# Fitting an antibody to a viral death domain

Let's begin with a phenylalanine. It sits on a helix of our target, beside a tryptophan, offering an aromatic surface to an approaching antibody. The target is the death domain-containing protein of Pariacacavirus, and our binder is an antibody Fv.

Here is the target sequence: MNEYEFNYEMASVMRTVWLSYWFNDGDIKKVQTTCKKLRKKVTHASIRKLLMTWIKLKDPIPQINAMFLHALDMEALEYYV

And here is the starting binder: VH: QVQLVQSGAEVKKPGSSVKVSCKASGGSYFSYNISWVRQAPGQGLEWMGWILIVVDLTNYAQKFQGRVIITADESSNTAYMELNSLKSEDTAVYYCAKIRTYEDSSSDNPFFFVADIWGQGTMVTVSS VL: DIVLTQTPLSLPVSLGDQASISCRSSQSLLSSGGNSYLHWYLQKPGQSPKLLIYKVSNRFSGVPDRFSGSGSGTDFTLKISRVEAEDLGVYFCSQTTRGPPITFGAGTKLELK

Predicted structure:
Amino acid sequence: MNEYEFNYEMASVMRTVWLSYWFNDGDIKKVQTTCKKLRKKVTHASIRKLLMTWIKLKDPIPQINAMFLHALDMEALEYYV
Amino acid sequence: QVQLVQSGAEVKKPGSSVKVSCKASGGSYFSYNISWVRQAPGQGLEWMGWILIVVDLTNYAQKFQGRVIITADESSNTAYMELNSLKSEDTAVYYCAKIRTYEDSSSDNPFFFVADIWGQGTMVTVSS
Amino acid sequence: DIVLTQTPLSLPVSLGDQASISCRSSQSLLSSGGNSYLHWYLQKPGQSPKLLIYKVSNRFSGVPDRFSGSGSGTDFTLKISRVEAEDLGVYFCSQTTRGPPITFGAGTKLELK
């Protein structure tokens, strides 16, 4: 039940942070700002903690990419609206 | 399904400003990644900037930096594009478009994107 | 910025004809994984652009199979196997390769002879 809602929110967060990276031409400070703002919007406590981890990292993009590749192997990122 | 509805056509004098609205509906709060694109008569498309409505975060094309202000009102899911110091060459149809992401497992970048849903366009005419 | 050059700029056809539209990029659009982030849009008369094909060859939902895309790197082609009246309008290629800005070709107008 909650696995679908969690996977949807996680996928949405990953996509949004990645788009912020792309549209800000790789500016990590802008990505961290996106994470700070999203942390106040997300509903799952574990996703808030992950966003806090990314805020503290020098460059969170490699971890985001690795998490996406893992989720893709599990077919967890099907949601796209 | 996301839908984007824009404000109506405007006629402006050189040196003035215009503010176009784009109201989004029908999606989740993460689906409102909006780009602004313009099309001069008989010309191609030109990207102006991007906004993430949910957190009111923006970036602008270098050509428009200093003249364009893109904002959002999260409570109404509306994005705004304001273009200042209008010139006759700013005569164009102005579009908002929603960004849709796709997964791309074949590279260091796990995603790519397209503009899948477009507003109906807002004609802005700049003439003396 | 990545410049996209479309040819022809105008393509007069009869209904039922094949049509072929070229898009050439000033820089390679290849990713490290071999994908090219080149997309096609159709703008029918009086309408906004609509997504037709994404990432070279993938048809967007509801797009008929008479539309096909091909190419890699710098040279891309959109083909229509049998032109129908609803296919008339302006076709744009677009790229989303390495960061802003998004860029577009100047367009190819598909019109009746």

All the structures are computer models, and every effect on binding is predicted from them rather than measured. Binder residues carry H: for the heavy chain or L: for the light, numbered sequentially along each chain. Target residues, like our Phe23, have no prefix. Each mutant is built on the current lead, initially the starting binder, and compared with it.

## The CDR3 loops and the aromatic patch

Our first mutant, H:p.Asp108Ser + L:p.Pro100Lys, is predicted to bind more weakly. H:Asp108 makes a backbone hydrogen bond with Asn65, and L:Pro100 rests against Trp22, Phe23 and Asp25. Neither replacement holds a steady contact, and the binder shifts. A flexible, charged lysine may be a poor substitute for a compact ring beside aromatics.

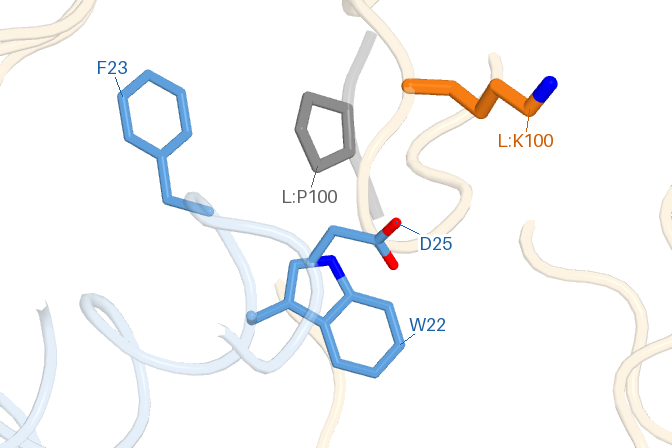
L:p.Pro100Lys beside Trp22, Phe23 and Asp25, with the old side chain gray, the new one orange and target residues blue. Throughout, dashed lines are the polar contacts of just the one model drawn; the text counts only contacts that most of the models share.

With H:p.Thr101Tyr + H:p.Asp108Gly + H:p.Phe113Tyr, predicted binding is much weaker. No reliable pose emerges, so we know only the old contacts: H:Thr101 on Arg15, H:Asp108 at Asn65, and H:Phe113 among Trp18, Leu19, Trp22 and Phe23. Burying a hydroxyl in that greasy patch could be costly, though the other changes may contribute.

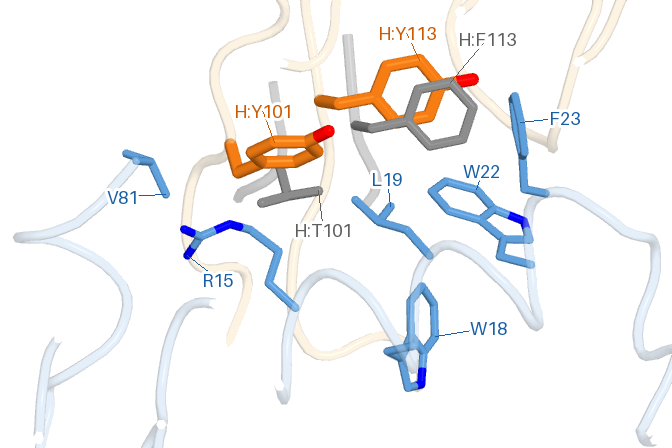
H:p.Thr101Tyr + H:p.Phe113Tyr with Arg15, Trp18, Leu19, Trp22 and Phe23.

## The helical face and its rim

Next, H:p.Phe30Pro + H:p.Leu52Phe + L:p.Arg98Glu is predicted to bind far more weakly. In the lead, H:Phe30 covers Ser12, Val13 and Leu38, H:Leu52 meets Thr16, and L:Arg98 grazes Trp22. The mutant cannot be placed with confidence. Proline might distort CDR-H1, but that is conjecture.

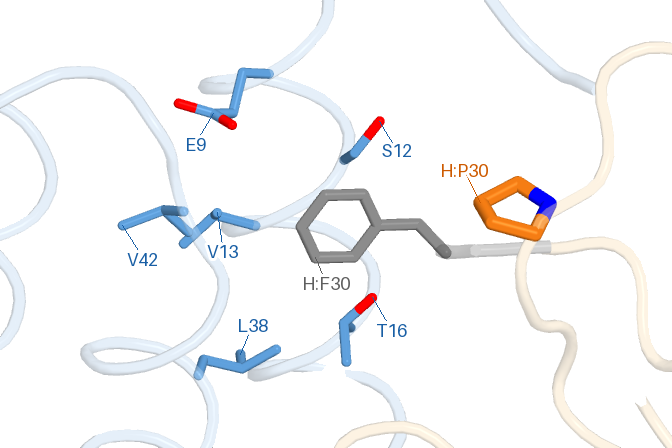
H:p.Phe30Pro, laid onto the earlier pose, near Ser12, Val13 and Leu38.

The pair H:p.Phe30Thr + H:p.Glu103Met is expected to bind more weakly. The small threonine only brushes Ser12, giving up the ring's packing, while position H:103 moves from Phe68 to Met74 and Leu77. Elsewhere, H:Arg100 gains a salt bridge to Glu78, but H:Ile99 leaves Leu19 and Phe23. The peripheral gains apparently cannot repay the lost hydrophobic packing.

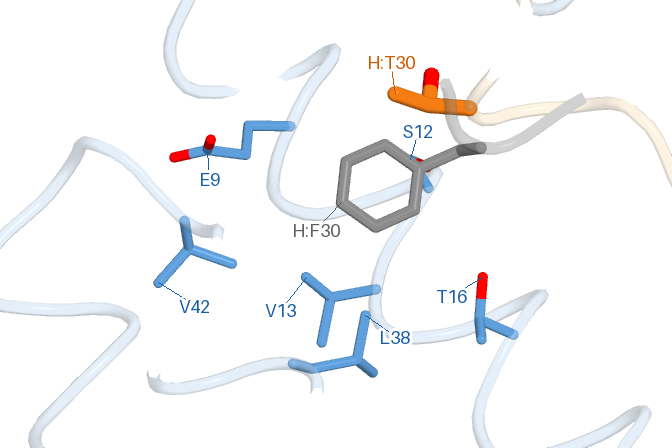
H:p.Phe30Thr facing Ser12, Val13 and Leu38.

For H:p.Asp104Tyr + L:p.Gly99Ile, the prediction is much weaker binding. H:Asp104 has no stable partner on the target, and L:Gly99 only skims Trp22 and Asp25. Both changes add bulk, but without a trustworthy pose, the contacts don't explain the drop.

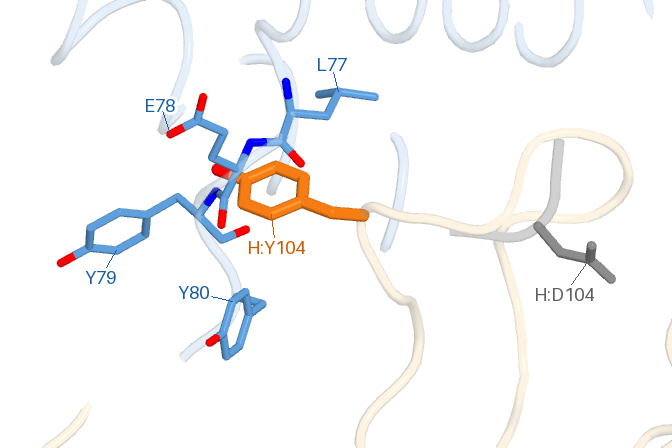
H:p.Asp104Tyr, placed on the earlier pose, beside Leu77, Glu78, Tyr79 and Tyr80.

In CDR-H2, H:p.Leu52Ile + H:p.Asn59Tyr is predicted to bind far more weakly. Isoleucine keeps Thr16 and adds Ser20. Tyrosine lies against Phe23, but sacrifices the asparagine's hydrogen bond to that residue's backbone and its contact with Asn24. H:Trp47 also loses Phe23. That hydrogen bond may be worth more than the new packing.

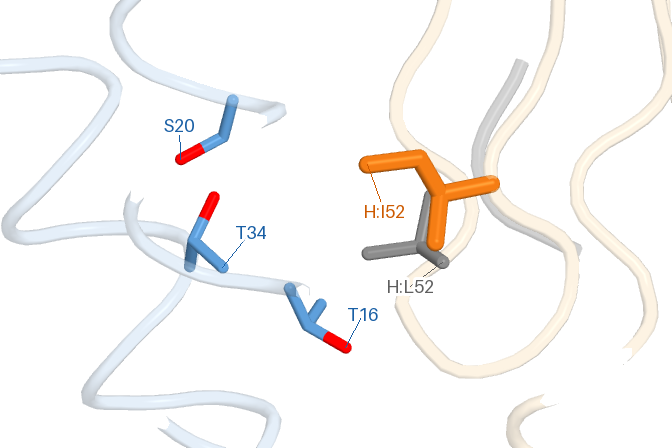
H:p.Leu52Ile with Thr16, Ser20 and Thr34.

Now take H:p.Phe30Leu + H:p.Thr58Val + H:p.Thr101Val, predicted to bind about as tightly as the current lead. H:Leu30 keeps Ser12, trading Val13 and Leu38 for Glu9 and a backbone hydrogen bond with Thr16. H:Val58 drops faint contacts with Asn24 and Lys30, while H:Val101 keeps Arg15 and adds Leu19. Gains and losses seem to cancel, and the lead stays.

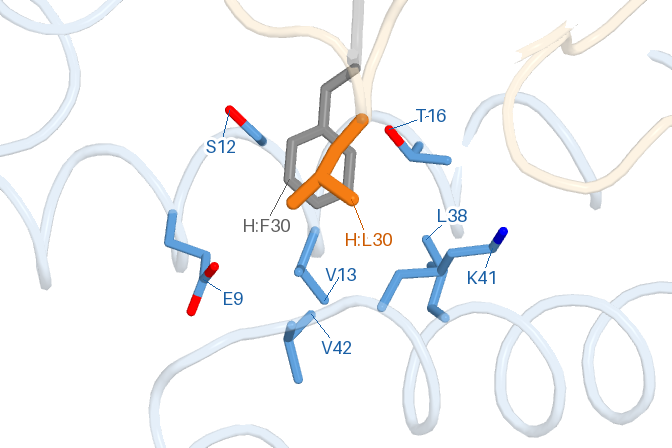
H:p.Phe30Leu among Glu9, Ser12, Val13, Thr16 and Leu38.

Predicted binding weakens with H:p.Thr101Asp + H:p.Pro110Ser. The aspartate adds a salt bridge to Arg15, but serine abandons the proline's contacts with Trp18, Asn65 and Phe68. The binder moves, separating H:Asn33 from Leu19 and H:Trp47 from Phe23. An attractive charge pair, then, guarantees nothing about the whole interface.

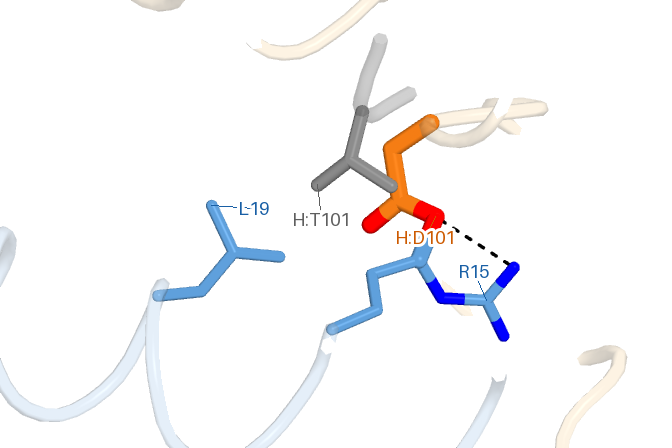
H:p.Thr101Asp next to Arg15 and Leu19.

At the rim, H:p.Ser28Leu + H:p.Ser105Ile is predicted to bind more weakly. H:Ser28 lies against Tyr8 and hydrogen-bonds to it, whereas leucine has no hydroxyl and hardly reaches it. H:Ile105, like the serine before it, merely grazes Leu69. We appear to have spent a hydrogen bond without burying either hydrophobic side chain against the target.

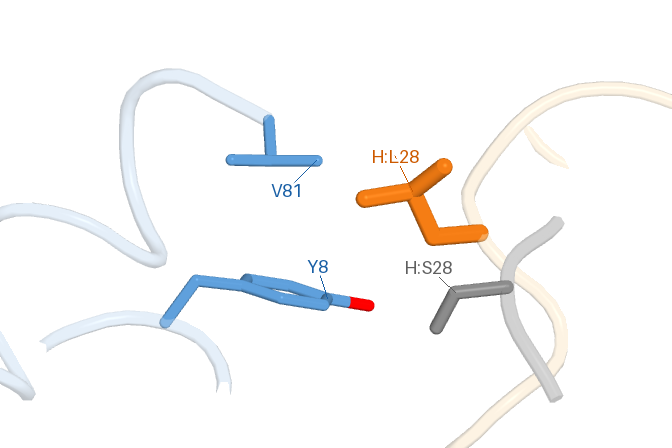
H:p.Ser28Leu with Tyr8 and Val81.

The mutant H:p.Tyr29Ser + H:p.Leu52Tyr is predicted to bind more tightly, and becomes the current lead. Position H:29 loses its hydrogen bond to Glu9, but H:Tyr52 keeps the leucine's contact with Thr16 and extends to Leu38. Nearby, H:Val55 gains packing against Lys41 and loses a backbone hydrogen bond with Lys37. The tyrosine's longer reach plausibly helps, although we cannot separate the two changes. Both carry forward.

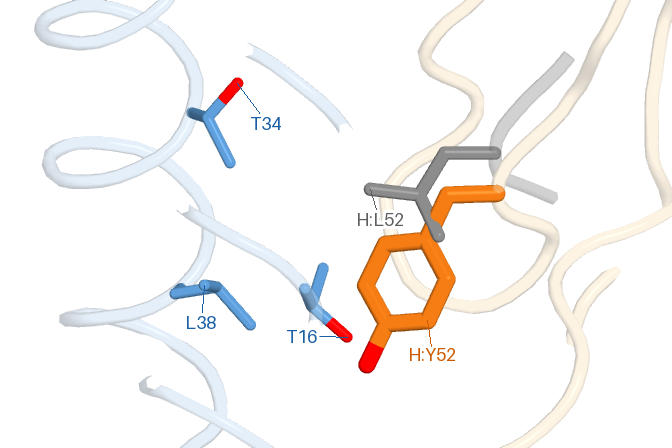
H:p.Leu52Tyr with Thr16, Thr34 and Leu38.

## Around Trp22 and Asp25

On this background, L:p.Thr97Met + L:p.Arg98Ile is expected to bind much more weakly. Position L:97 still only brushes Trp22, while L:Ile98 makes fuller contact with it than arginine does. However, L:Thr96 loses its backbone hydrogen bond with Trp22, and H:Phe113 comes off Trp18. The new packing may come at the expense of better interactions nearby.

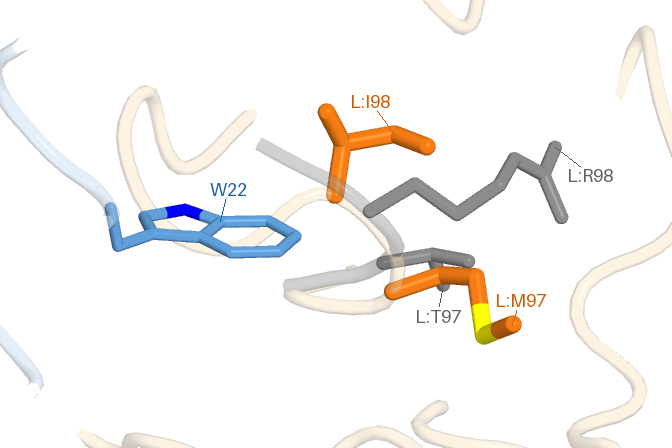
L:p.Thr97Met + L:p.Arg98Ile at Trp22, with the old binder laid onto the new pose.

With H:p.Asn59Arg + H:p.Pro110Thr + L:p.Gly99His, predicted binding tightens, and all three enter the current lead. Arginine preserves the hydrogen bond to the Phe23 backbone, lies against that residue, and adds a salt bridge to Asp25. Histidine also settles against Asp25, which glycine only skims. H:Thr110 retains just traces of the proline's contacts. Engaging Asp25 while keeping the bond that H:Tyr59 loses is a reasonable explanation, though no change is tested alone.

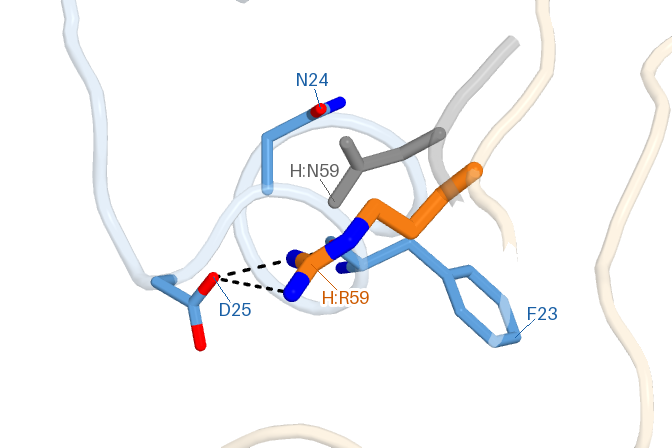
H:p.Asn59Arg alongside Phe23, Asn24 and Asp25.

Then comes H:p.Phe113Tyr + L:p.His99Gly, predicted to bind far more weakly. It removes the histidine from Asp25 and again adds a hydroxyl to the ring that meets Trp18, Leu19, Trp22 and Phe23. Neither mutant containing H:Tyr113 finds a dependable pose, whereas earlier leads with L:Gly99 do, so suspicion falls on the tyrosine.

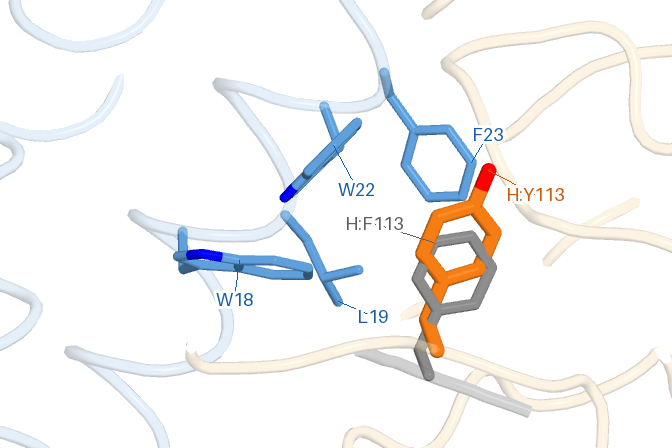
H:p.Phe113Tyr amid Trp18, Leu19, Trp22 and Phe23.

## The flanks at Phe68 and Lys41

H:p.Glu103Tyr + H:p.Thr110Glu gives much weaker predicted binding. Position H:103 exchanges Phe68 for Leu69, and H:Glu110 loses even the threonine's light touch on Trp18 and Asn65. The backbone hydrogen bond with Trp22 passes from L:Thr96 to L:Arg98. These modest differences don't account for so large an effect.

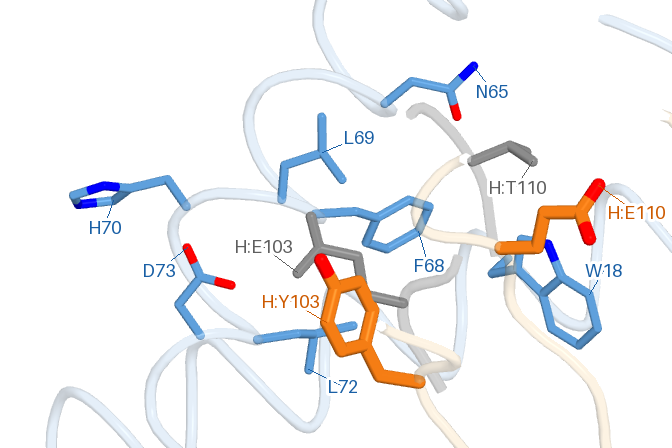
H:p.Glu103Tyr + H:p.Thr110Glu with Trp18, Asn65, Phe68 and Leu69.

Consider H:p.Tyr52Phe + H:p.Phe111Leu + L:p.Ile102Leu, which is predicted to bind far more weakly. In the lead, H:Tyr52 spans Thr16 and Leu38, H:Phe111 meets Trp18, Asn65 and Phe68, and L:Ile102 sits against Trp22 and Phe23. Each swap looks conservative, yet together they leave the pose uncertain. Exact shape may matter as well as hydrophobicity.

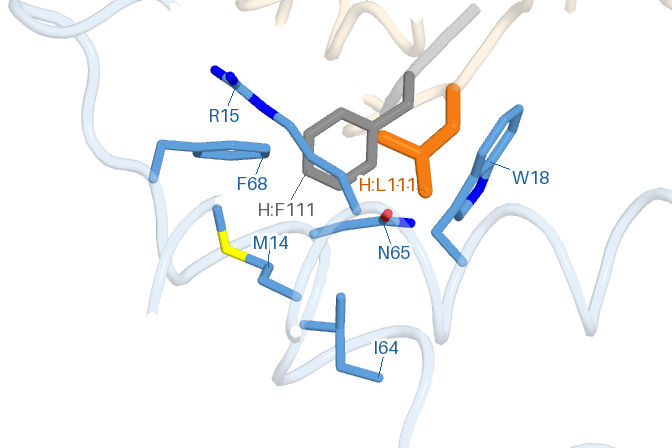
H:p.Phe111Leu, overlaid on the earlier pose, near Trp18, Asn65 and Phe68.

For H:p.Thr101Glu + H:p.Glu103Tyr + L:p.Pro100Tyr, modelled binding is much weaker. H:Glu101 forms a salt bridge with Arg15 and trades Trp18 for Leu19, while H:Tyr103 keeps Phe68 and adds Leu72. L:Tyr100 holds Phe23 but loses the proline's Trp22 and Asp25. The binder shifts, as it does with lysine there, suggesting that this proline helps seat the light chain.

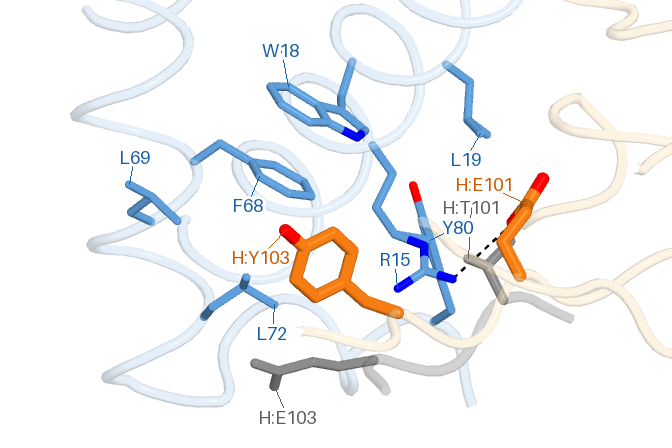
H:p.Thr101Glu + H:p.Glu103Tyr near Arg15, Leu19, Phe68 and Leu72, with the old binder laid onto the new pose.

The combination H:p.Tyr52Lys + H:p.Phe111Tyr + H:p.Phe113Leu is expected to bind far more weakly. The ring against Thr16 and Leu38 becomes a charged chain, the ring beside Trp18 and Phe68 gains a hydroxyl, and the ring facing Trp22 and Phe23 becomes a smaller leucine. No convincing pose results. Disrupted aromatic packing is plausible, but we cannot apportion it.

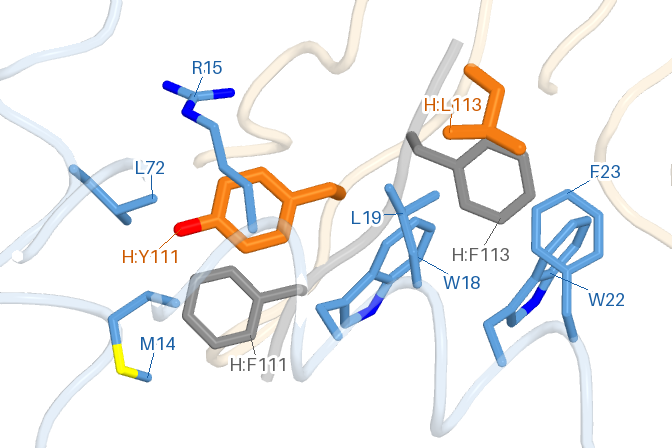
H:p.Phe111Tyr + H:p.Phe113Leu with Trp18, Leu19, Trp22 and Phe23.

H:p.Val55Thr + H:p.Phe112Leu is predicted to bind much more weakly. H:Val55 lies along Lys37 and Lys41, whose hydrocarbon stems may prefer a methyl group to a hydroxyl. H:Phe112 scarcely meets Trp18, so any role it has may lie in supporting its loop. With the mutant's pose unresolved, both ideas remain tentative.

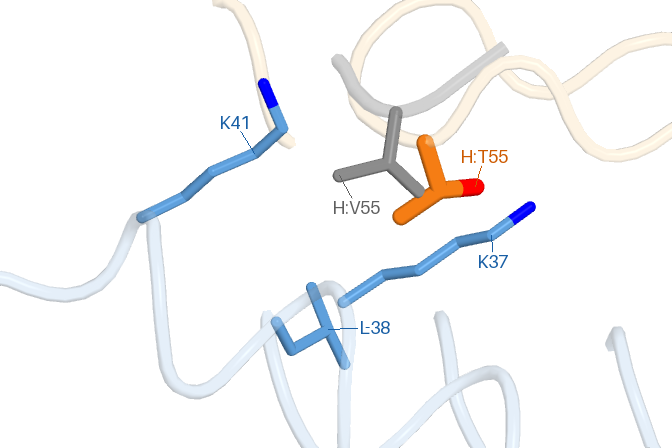
H:p.Val55Thr beside Lys37, Leu38 and Lys41.

## The whole interface

Our best design carries H:p.Tyr29Ser + H:p.Leu52Tyr + H:p.Asn59Arg + H:p.Pro110Thr + L:p.Gly99His. It is predicted to bind far more tightly than the start, with moderate confidence in the modelled interface.

Here is its sequence: VH: QVQLVQSGAEVKKPGSSVKVSCKASGGSSFSYNISWVRQAPGQGLEWMGWIYIVVDLTRYAQKFQGRVIITADESSNTAYMELNSLKSEDTAVYYCAKIRTYEDSSSDNTFFFVADIWGQGTMVTVSS VL: DIVLTQTPLSLPVSLGDQASISCRSSQSLLSSGGNSYLHWYLQKPGQSPKLLIYKVSNRFSGVPDRFSGSGSGTDFTLKISRVEAEDLGVYFCSQTTRHPPITFGAGTKLELK

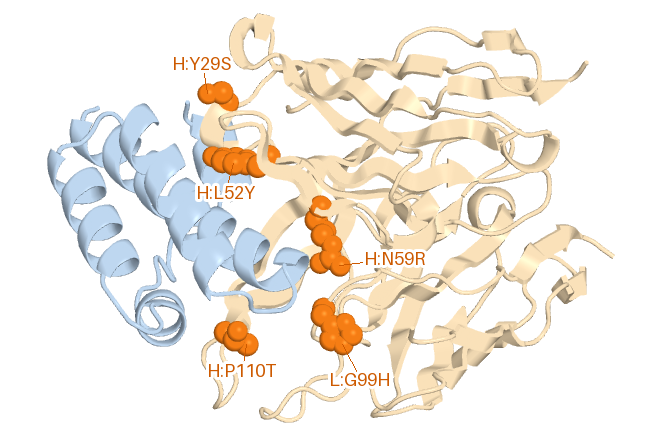
The whole final complex, with the target pale blue, the binder pale orange and side chains that differ from the start as orange spheres.

So what does this target want? Because the changes always come in groups, preferences at single positions are inferences. The predictions favor a closely fitted hydrophobic centre over Trp18, Leu19, Trp22 and Phe23: phenylalanines at H:111 and H:113, proline at L:100 and isoleucine at L:102, supported by H:Trp47, H:Trp50 and H:Ile99.

Around that centre, they favor tyrosine at H:52 spanning Thr16 and Leu38, and arginine at H:59 reaching both the Phe23 backbone and Asp25, with histidine at L:99 alongside. Toward the edges, they favor a small polar residue at H:28 by Tyr8, a sizeable hydrophobic one at H:30, and valine at H:55 against the lysines.

They argue against adding hydroxyls to the central phenylalanines or shrinking them, replacing L:Pro100, and adding hydrophobic bulk at the rim. Above all, the predictions favor new contacts that leave the existing fit on the aromatic patch intact.